The binder covers a face of beta sheet, its exposed edge strand and the neighbouring loops on the alpha-L-rhamnosidase C-terminal domain-containing protein from Blautia segnis. All structures and binding effects here are computed estimates that experiments would have to confirm.

Target sequence: MEYRYDSVSGKYTSAWSVNEDGSVTVRFEVPFGCHATAVLPSVAETEKKNLQEEIKLEPGVHEFRYRTKRDYRKAYTMDSRLEEMQNDPRALEILERKMPLALAKIQGKDAEDLNLSLNELQYMFFLGFHPDMVQSAAEELLQLDVIYK

Starting binder, a 67-residue miniprotein: SYSLKELLKIANFKLSDDYEVLSSEVYEEPNGSTVYIFYVKDDGKEKKVFFTLMPDGDISDLLIIEN

Modelled complex:
Amino acid sequence: MEYRYDSVSGKYTSAWSVNEDGSVTVRFEVPFGCHATAVLPSVAETEKKNLQEEIKLEPGVHEFRYRTKRDYRKAYTMDSRLEEMQNDPRALEILERKMPLALAKIQGKDAEDLNLSLNELQYMFFLGFHPDMVQSAAEELLQLDVIYK
Amino acid sequence: SYSLKELLKIANFKLSDDYEVLSSEVYEEPNGSTVYIFYVKDDGKEKKVFFTLMPDGDISDLLIIEN
């Protein structure tokens, strides 16, 4: 079932969707007499060669398909990266209690650090991580429900 | 519900130092996302700012419309 807003806004209810392959499609409608800036903060780093994060839009309908930093159809696994957790308050609460050094890396927003998975972190002894610490956090993280079923 | 300031922080996006929120609207979408619409005065200009907020707190996209 499709829903639409009855308004003069530049967006409708079908403007955003998660595709079967895990990519997303976004649709923007810019009214005649206006111009717009679209910003796609969720765009995966691998997409940024082909899709700028800020895009100037003229009047009309614009549609973009791209991969996101997190696959919204997947639960967390040991291969999930810190970047996938960075805006999820459920995950951040667990990291604060169980892996505060991981939370610190998220807060530092270094792209190389954010690309580290739980599997990689558990063996980074020089950075203060240990398998027991990471496994303790994983016990809770892996139990979190998926965003889209 | 989220304020414009909170959503800008999540999106890592900035308006001018002098923006003022004139009004806002919030819509729940069937897919579980939430659309926020802010009518703002930013550096003397009126703008409409749309955010799509995911159930996990992520900002999928935003759109800034001006004349």
């Amino acid at each position: 079932m499709e829903y639409r807003y009855d308004s003069v806004s530049g967006k409708y209810t079908s403007a955003w969707s998660v595709n079967e392959d895990g990519s997303v499609t976004v649709r923007f409608e810019v009214p005649f007499g206006c111009h717009a800036t679209a910003v796609l903060p969720s765009v995966a780093e691998t997409e940024k060669k082909n899709l700028q994060e800020e895009i100037k839009l003229e009047p009309g309908v614009h549609e973009f398909r791209y991969r996101t930093k997190r696959d919204y159809r997947k639960a967390y696994t040991m291969d999930s990266r810190l970047e996938e957790m960075q805006n999820d308050p459920r995950a951040l609460e667990i990291l604060e209690r169980k892996m505060p050094l991981a939370l610190a890396k998220i807060q530092g927003k270094d792209a190389e650090d954010l690309n580290l998975s739980l599997n990689e972190l558990q063996y980074m002894f020089f950075l203060g991580f240990h398998p027991d610490m990471v496994q303790s956090a994983a016990e809770e993280l892996l139990q979190l429900d998926v965003i889209y079923k | 519900s989220y304020s414009l300031k909170e959503l800008l922080k999540i999106a890592n996006f900035k308006l001018s130092d002098d923006y003022e929120v004139l009004s806002s609207e919030v819509y729940e979408e069937p897919n579980g996302s939430t659309v926020y619409i802010f009518y703002v005065k930013d550096d003397g200009k009126e703008k409409k700012v749309f955010f799509t907020l995911m159930p996990d707190g992520d900002i999928s996209d935003l759109l800034i419309i001006e004349n």

At the outset, the binder's fourth strand pairs with the target's edge strand along His35 to Val39, while the loop before it lies against target Trp16, Arg70 and Tyr72. Each step changes the parent, meaning the best binder so far, beginning with this one.

The first step is Ile37Lys + Lys48Arg + Leu62Asn. Ile37 grazes target Ser9, Lys48 has no steady contact, and Leu62 both pairs its backbone with target Val39 and packs against it. The changes are predicted to make the design bind far worse. Asn62 keeps those contacts, Lys37 holds none, and Arg48 skims target Pro31 and Cys34. The binder shifts, and its Asp58 loses a hydrogen bond to target Tyr72. A polar amide may suit valine poorly, though any of the changes could be responsible.

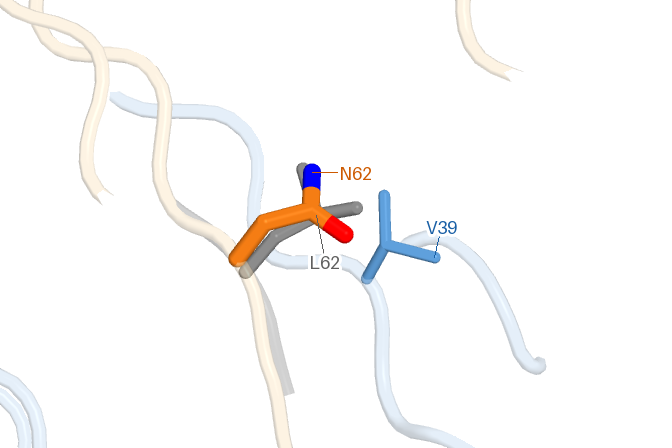
Leu62Asn beside target Val39, with the old side chain gray, the new one orange and target residues blue. Throughout, dashed lines are the polar contacts of just the one model drawn; the text follows the consensus of the predictions, so the two can differ.

Next comes Tyr27Leu + Leu62Phe + Glu66His. Tyr27 rests on target Tyr5, Leu62 on Val39, and Glu66 pairs with and packs against target His35. The predicted effect on binding is negative. Phe62 reaches target Pro41 and His66 adds a hydrogen bond to target Thr37, but Leu27 hardly meets Tyr5. Losing that aromatic packing may outweigh the additions.

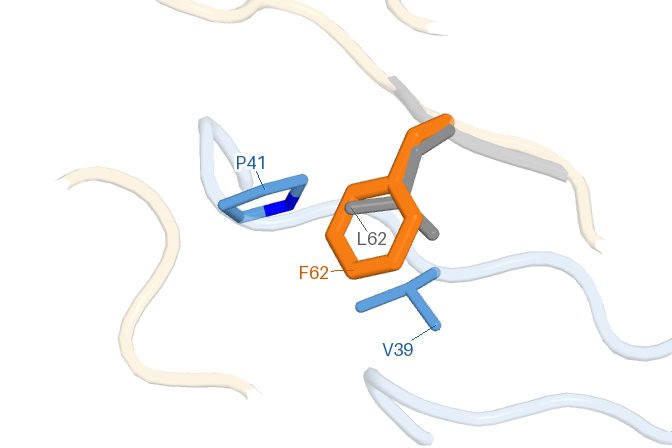
Leu62Phe with target Val39 and Pro41.

In Lys48Leu + Ile59Asn + Ser60Tyr, the old Lys48 is free of the target, Ile59 packs on target Pro41, and Ser60 has a backbone hydrogen bond to target Ser42. This variant gives a large loss in predicted affinity. Leu48 finds target Tyr5 and Tyr12, and Asn59 finds Trp16 and Tyr72, but Tyr60 only brushes Pro41 and the Ser42 bond is gone. The binder moves, perhaps because position 60 has no room for a ring.

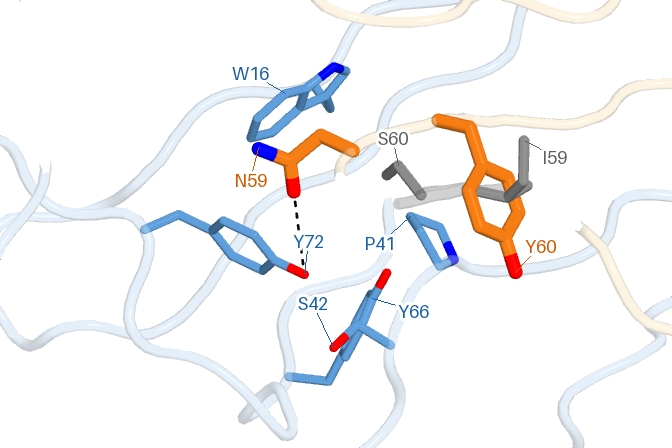
Ser60Tyr and Ile59Asn near target Trp16, Pro41, Ser42 and Tyr72.

Phe13Leu + Ser33Tyr + Asn67Tyr replaces a ring lying on target Val39, a serine grazing target Tyr148, and a terminal residue just touching target Gly33 to His35. In the model, it appears to impair binding severely. Tyr33 packs on target Met1, Tyr3 and Trp16, and Tyr67 on Ser9 and Cys34, while Leu13 leaves Val39. The new rings may draw the binder into a poorer placement just as it loses its hold at position 13.

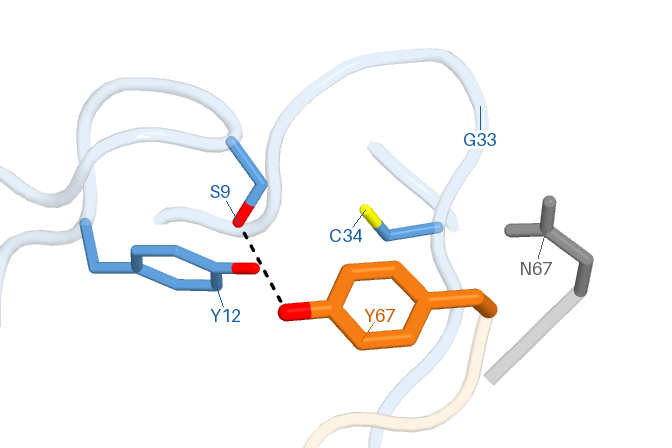
Asn67Tyr among target Ser9, Tyr12, Gly33 and Cys34.

Ala11Arg + Ser60Val alters an alanine that brushes target Pro41 and the serine bonded to target Ser42. For this variant, the predicted affinity declines. Arg11 hydrogen-bonds to the target backbone at Val39 and Leu40, but Val60 lacks the Ser42 bond, and the shifted binder's Met54 and Pro55 leave target Tyr148. Extra bulk at 60 is again a suspect.

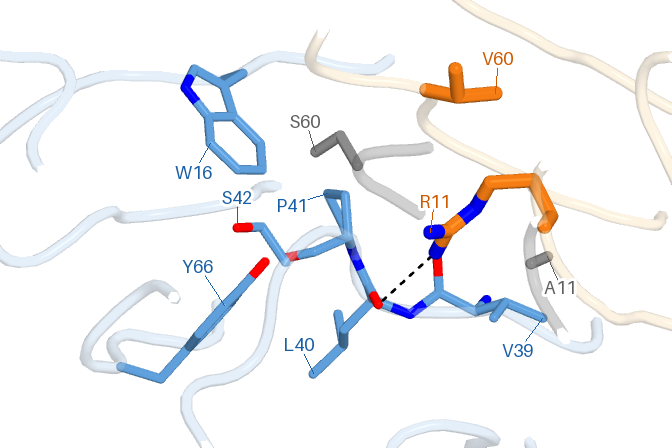
Ser60Val and Ala11Arg around target Val39, Leu40, Pro41 and Ser42.

The following step is Glu28Leu + Ile64Thr + Glu66Arg. Glu28 has no lasting contact, whereas Ile64 and Glu66 pair their backbones with target Thr37 and His35. The set is expected to make the binder bind much worse. No reliable placement emerges, so there are no new contacts to explain the result.

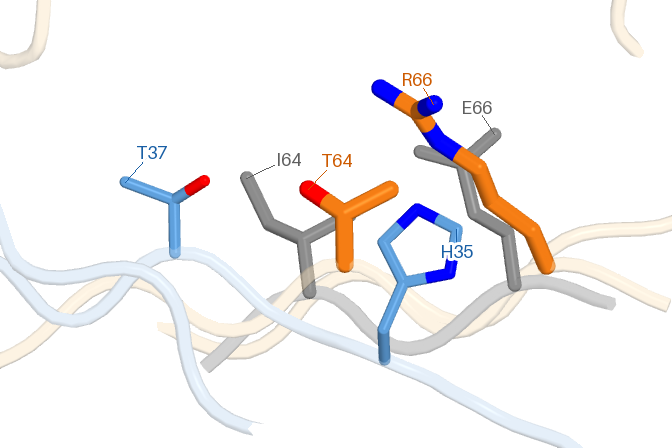
Glu66Arg and Ile64Thr with target His35 and Thr37.

Glu29Thr + Asn67Ser involves two light contacts, Glu29 with target Tyr5 and Asn67 with target Gly33 to His35. The computed effect on binding is neutral. Thr29 has no steady partner and Ser67 still skims Gly33 and Cys34, suggesting that neither position carries much of the interface.

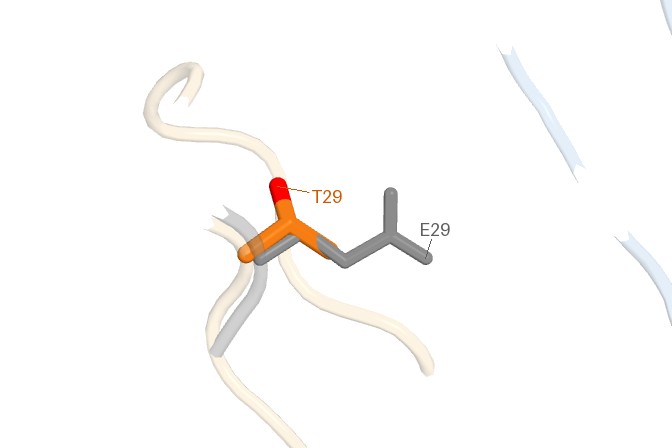
Glu29Thr, with the old binder laid onto the new pose and no target residue near enough to draw.

In Ile59Ser + Asp61Ile, the outgoing Ile59 lies on target Pro41 and Asp61 on target Phe28. The variant brings a gain in predicted affinity and becomes the parent. Ile61 packs among target Trp16, Val26, Phe28 and Pro41, and Ser59 hydrogen-bonds to target Tyr72. The binder resettles, giving up contacts with target Ile147 and Tyr148. Exchanging a carboxylate for hydrocarbon in this greasy patch probably avoids the cost of stripping water from a charge, although the serine may contribute too.

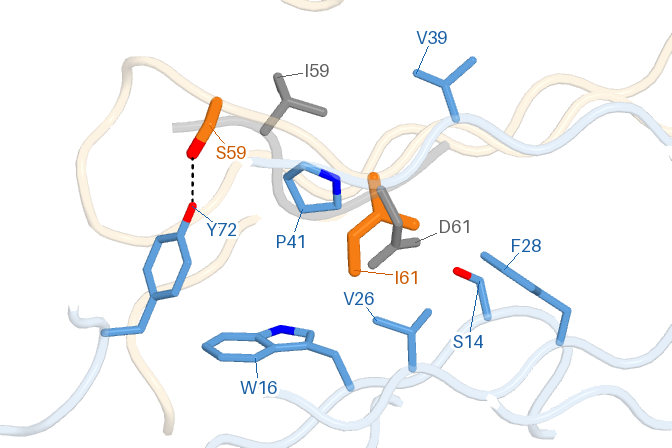
Asp61Ile and Ile59Ser with target Trp16, Val26, Phe28, Pro41 and Tyr72.

On this parent comes Asp58Arg + Leu62Phe + Glu66Asp. Asp58 forms a salt bridge with target Lys149, Leu62 sits on Val39 and Glu66 on His35. The combination appears to leave predicted binding about where it was. Arg58 packs against target Arg70 despite their like charges, while Phe62 and Asp66 preserve the strand pairing. Binder Ile64 gains packing on target Thr37 as Phe13 leaves Val39, so gains and losses may cancel.

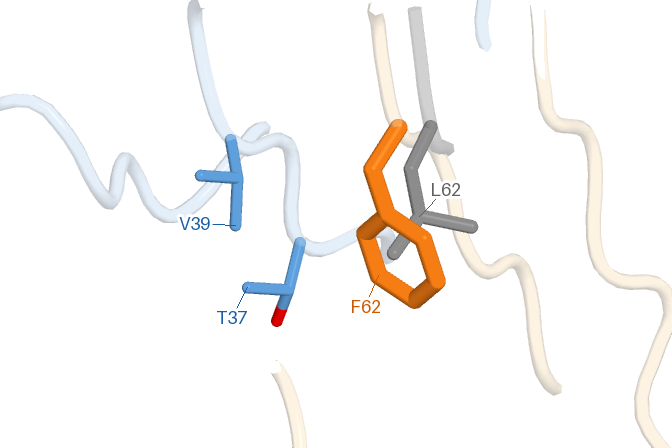
Leu62Phe beside target Thr37 and Val39.

Phe13Gly + Asp56Met + Leu62Lys removes a ring on target Thr37 and Val39, a salt bridge with target Arg70, and the leucine on Val39. For this variant, the modelled affinity falls. Gly13 touches nothing steadily, Lys62 stays on Val39, and Met56 lies among target Trp16, Val24, Pro41 and Tyr72. Binder Ser59 loses its Tyr72 bond as the pose moves. The methionine's packing seems unable to repay what is lost.

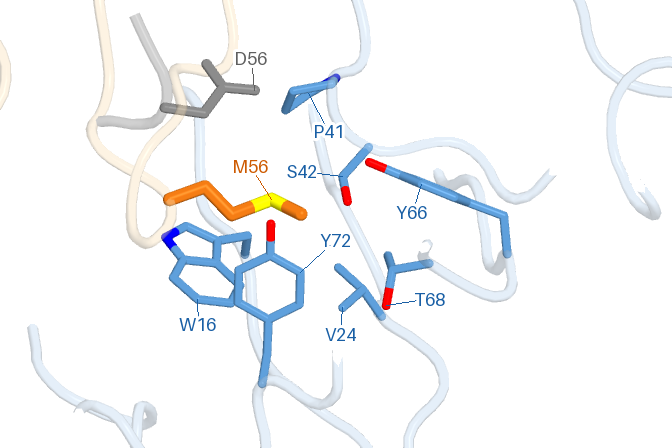
Asp56Met near target Trp16, Val24, Pro41 and Tyr72, with the old binder laid onto the new pose.

With Val35Phe + Leu62Gln + Glu66Asp, the residues replaced are a valine grazing target Tyr5 and the strand residues on target Val39 and His35. The changes make the design a weaker binder in the prediction. Phe35 reaches target Val8, Gln62 and Asp66 keep their backbone bonds, and binder Phe13 slips off Val39. Glu66Asp was also in the neutral Asp58Arg combination, which points tentatively to the polar Gln62 or the bulky Phe35.

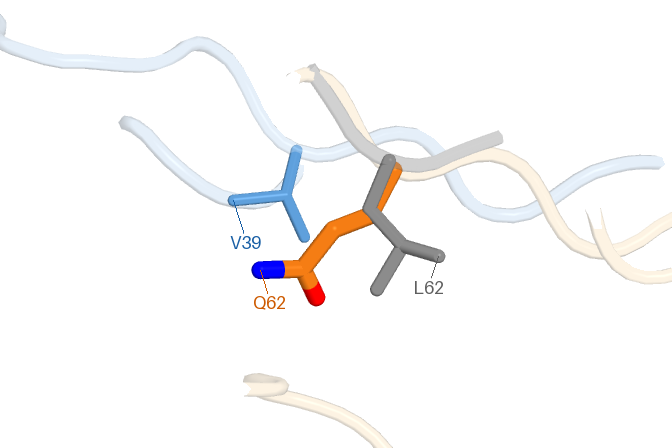
Leu62Gln against target Val39.

Phe13Tyr + Tyr19Ala + Ser60Ala follows. Phe13 covers target Thr37 and Val39, Tyr19 makes no steady contact, and Ser60 now only brushes target Val39 to Pro41. The predicted effect on binding is positive, and this design takes over as parent. Tyr13 keeps the ring's packing and extends to target Glu54, a polar neighbour suited to a hydroxyl. Ala19 stays clear of the target and Ala60 barely meets it. The tyrosine is the most visible explanation, but it is not tested alone.

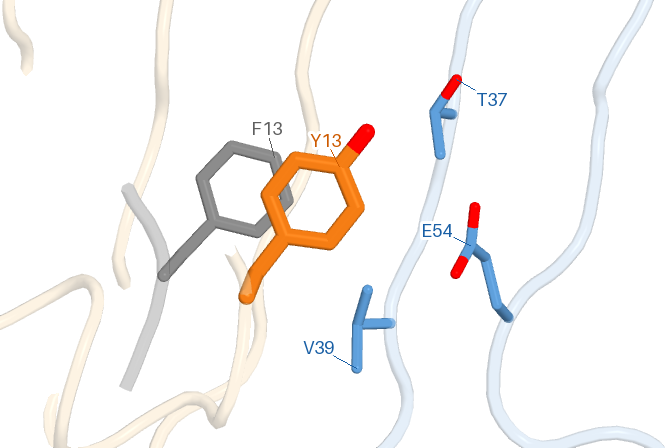
Phe13Tyr with target Thr37, Val39 and Glu54.

Tyr13Asn + Pro55Asp replaces that tyrosine, along with a proline resting on target Trp16 and Tyr148. The variant shows a loss in computed affinity. Asn13 has no stable contact, while Asp55 stays on Trp16 and forms a salt bridge with target Lys74. The binder shifts, and its Lys14 pairs with target Glu54. These charge pairs apparently do not make up for the packing of the two rings.

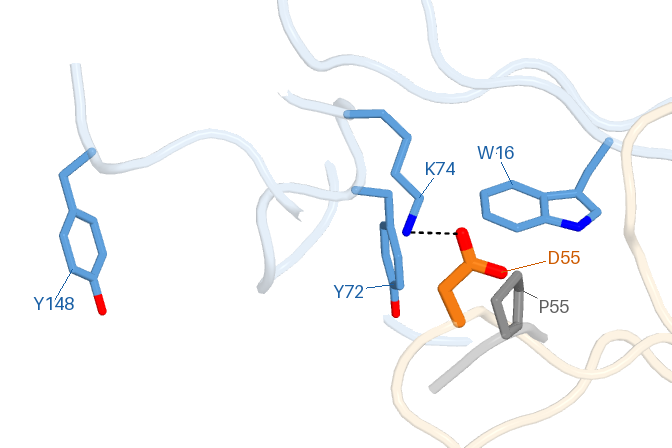
Pro55Asp near target Trp16, Tyr72, Lys74 and Tyr148.

In Val26Ser + Glu29Arg + Ile61Phe, binder Val26 has no steady contact, binder Glu29 grazes target Ser7, and Ile61 fills the patch of target Trp16, Val26, Phe28 and Pro41. Together the changes appear to weaken predicted binding. Ser26 remains free, and Arg29 bonds to the backbone of target Ser14. Phe61 reaches target Leu40 and Tyr66 but leaves Phe28, so the ring may fit only by displacing the binder.

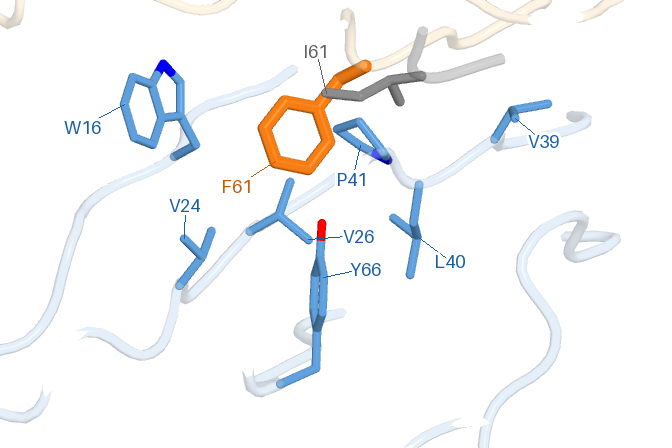
Ile61Phe among target Trp16, Val26, Leu40, Pro41 and Tyr66.

Asp58Glu + Ile61Leu modifies an aspartate now paired with target Arg70 and the isoleucine in that same patch. For this conservative variant, the expected affinity drops. Glu58 retains the salt bridge, while Leu61 gains target Leu40 and loses Trp16 as the binder moves. Alongside the phenylalanine result, this suggests that shape matters at 61, with isoleucine spanning Trp16 and Phe28 together.

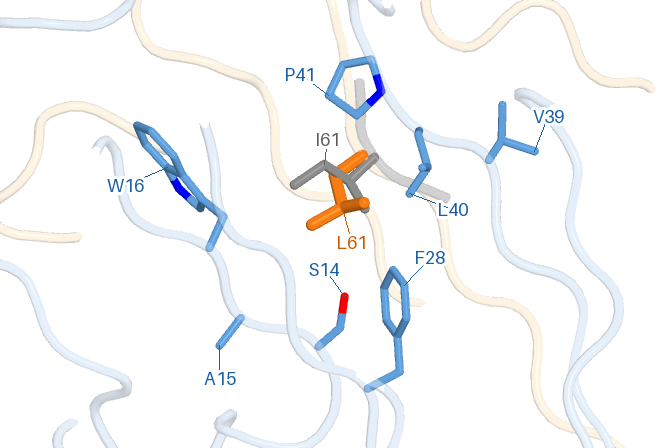
Ile61Leu with target Trp16, Phe28, Leu40 and Pro41.

Next is Asn31Asp + Ser59Val + Ala60Leu. Asn31 packs on target Trp16 and Val146, Ser59 bonds to target Tyr72, and Ala60 skims Val39 and Pro41. The changes are predicted to make the binder hold the target less well. Asp31 only grazes Trp16, Val59 turns to target Pro41 and Ser42, and Leu60 lies on Trp16 and Tyr72, while binder Ser33 loses Trp16. The larger side chains probably rearrange the loop, at the cost of the serine's bond to Tyr72.

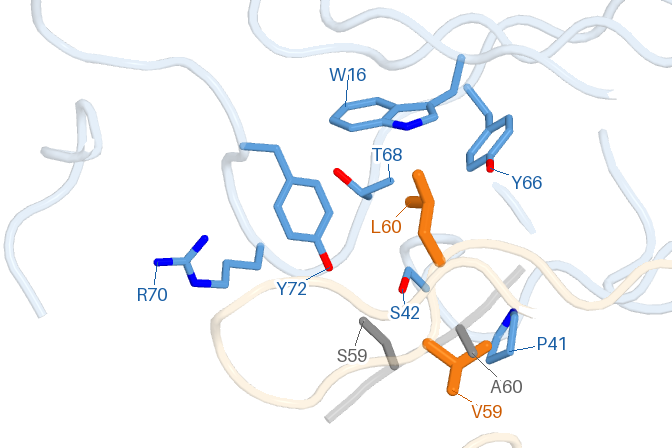
Ala60Leu and Ser59Val near target Trp16, Pro41, Ser42 and Tyr72.

Phe50Thr + Asp56Ile takes away a ring on target Ser9 and Thr13 and the aspartate paired with target Arg70. The modelled effect on binding is negative. Thr50 loses touch, Ile56 settles among target Trp16, Val18, Val24 and Tyr72, and binder Tyr13 comes off Thr37 and Val39. As with methionine, a hydrophobic residue at 56 may pull the loop toward a different patch, though the missing ring could matter as much.

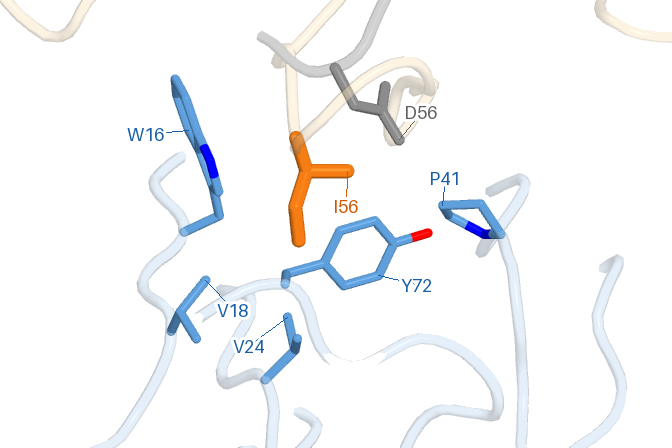
Asp56Ile among target Trp16, Val18, Val24 and Tyr72, with the old binder laid onto the new pose.

In Gly32Ser + Leu63Lys, Gly32 has no regular contact and Leu63 packs on target Thr13, Phe28 and Ala38. This variant yields a loss in predicted affinity. Ser32 is also free of the target. Lys63 keeps Phe28 and bonds to the backbone of target Glu29, but gives up Thr13 and Ala38. A charged chain likely fills this mostly nonpolar site less well, although the serine could also disturb the binder's own backbone.

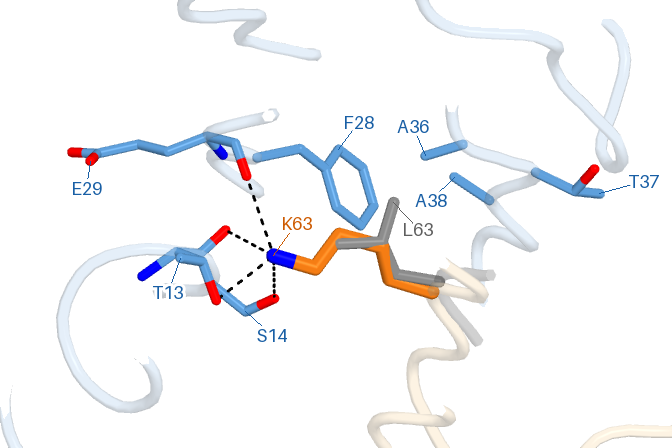
Leu63Lys with target Thr13, Phe28, Glu29 and Ala38.

The best design overall combines Ile59Ser + Asp61Ile with Phe13Tyr + Tyr19Ala + Ser60Ala. It is predicted to bind far better than the starting binder, and its modelled interface is a confident one.

Final binder: SYSLKELLKIANYKLSDDAEVLSSEVYEEPNGSTVYIFYVKDDGKEKKVFFTLMPDGDSAILLIIEN

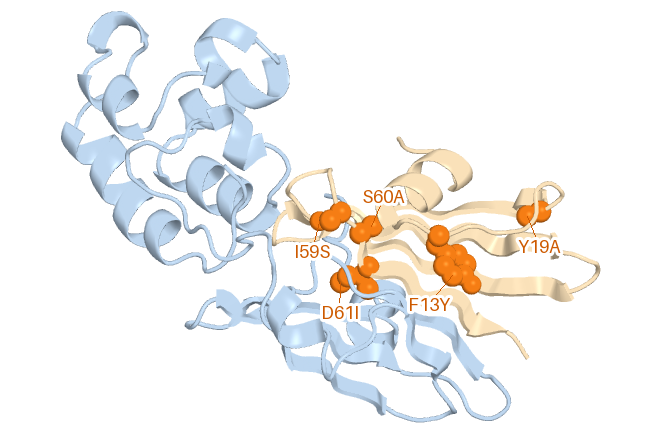
The final complex, with the target pale blue, the binder pale orange and side chains that differ from the start as orange spheres.

For this target, the predictions favor a strand whose positions 62, 64 and 66 pair with target Val39, Thr37 and His35, backed by well-fitted hydrophobic side chains. On the binder, that means isoleucine at 61 across target Trp16 and Phe28, leucine at 63 on Phe28 and Ala38, and a nonpolar residue at 62. They also favor aromatic rings at binder position 13, preferably tyrosine over target Thr37 and Val39, and at 27 and 50. In the binder's loop, they favor an aspartate at 56 facing target Arg70, a serine at 59 for target Tyr72, and a small residue at 60. Binder positions 29 and 67 tolerate threonine and serine.

The predictions weigh against bulk at 60, polar or charged residues at 62 and 63, hydrophobic replacements at 56, and losing the ring at 13. Because every step combines changes, each of these preferences is an inference. New contacts alone are a poor guide, since many variants acquire them while shifting the binder and losing predicted affinity.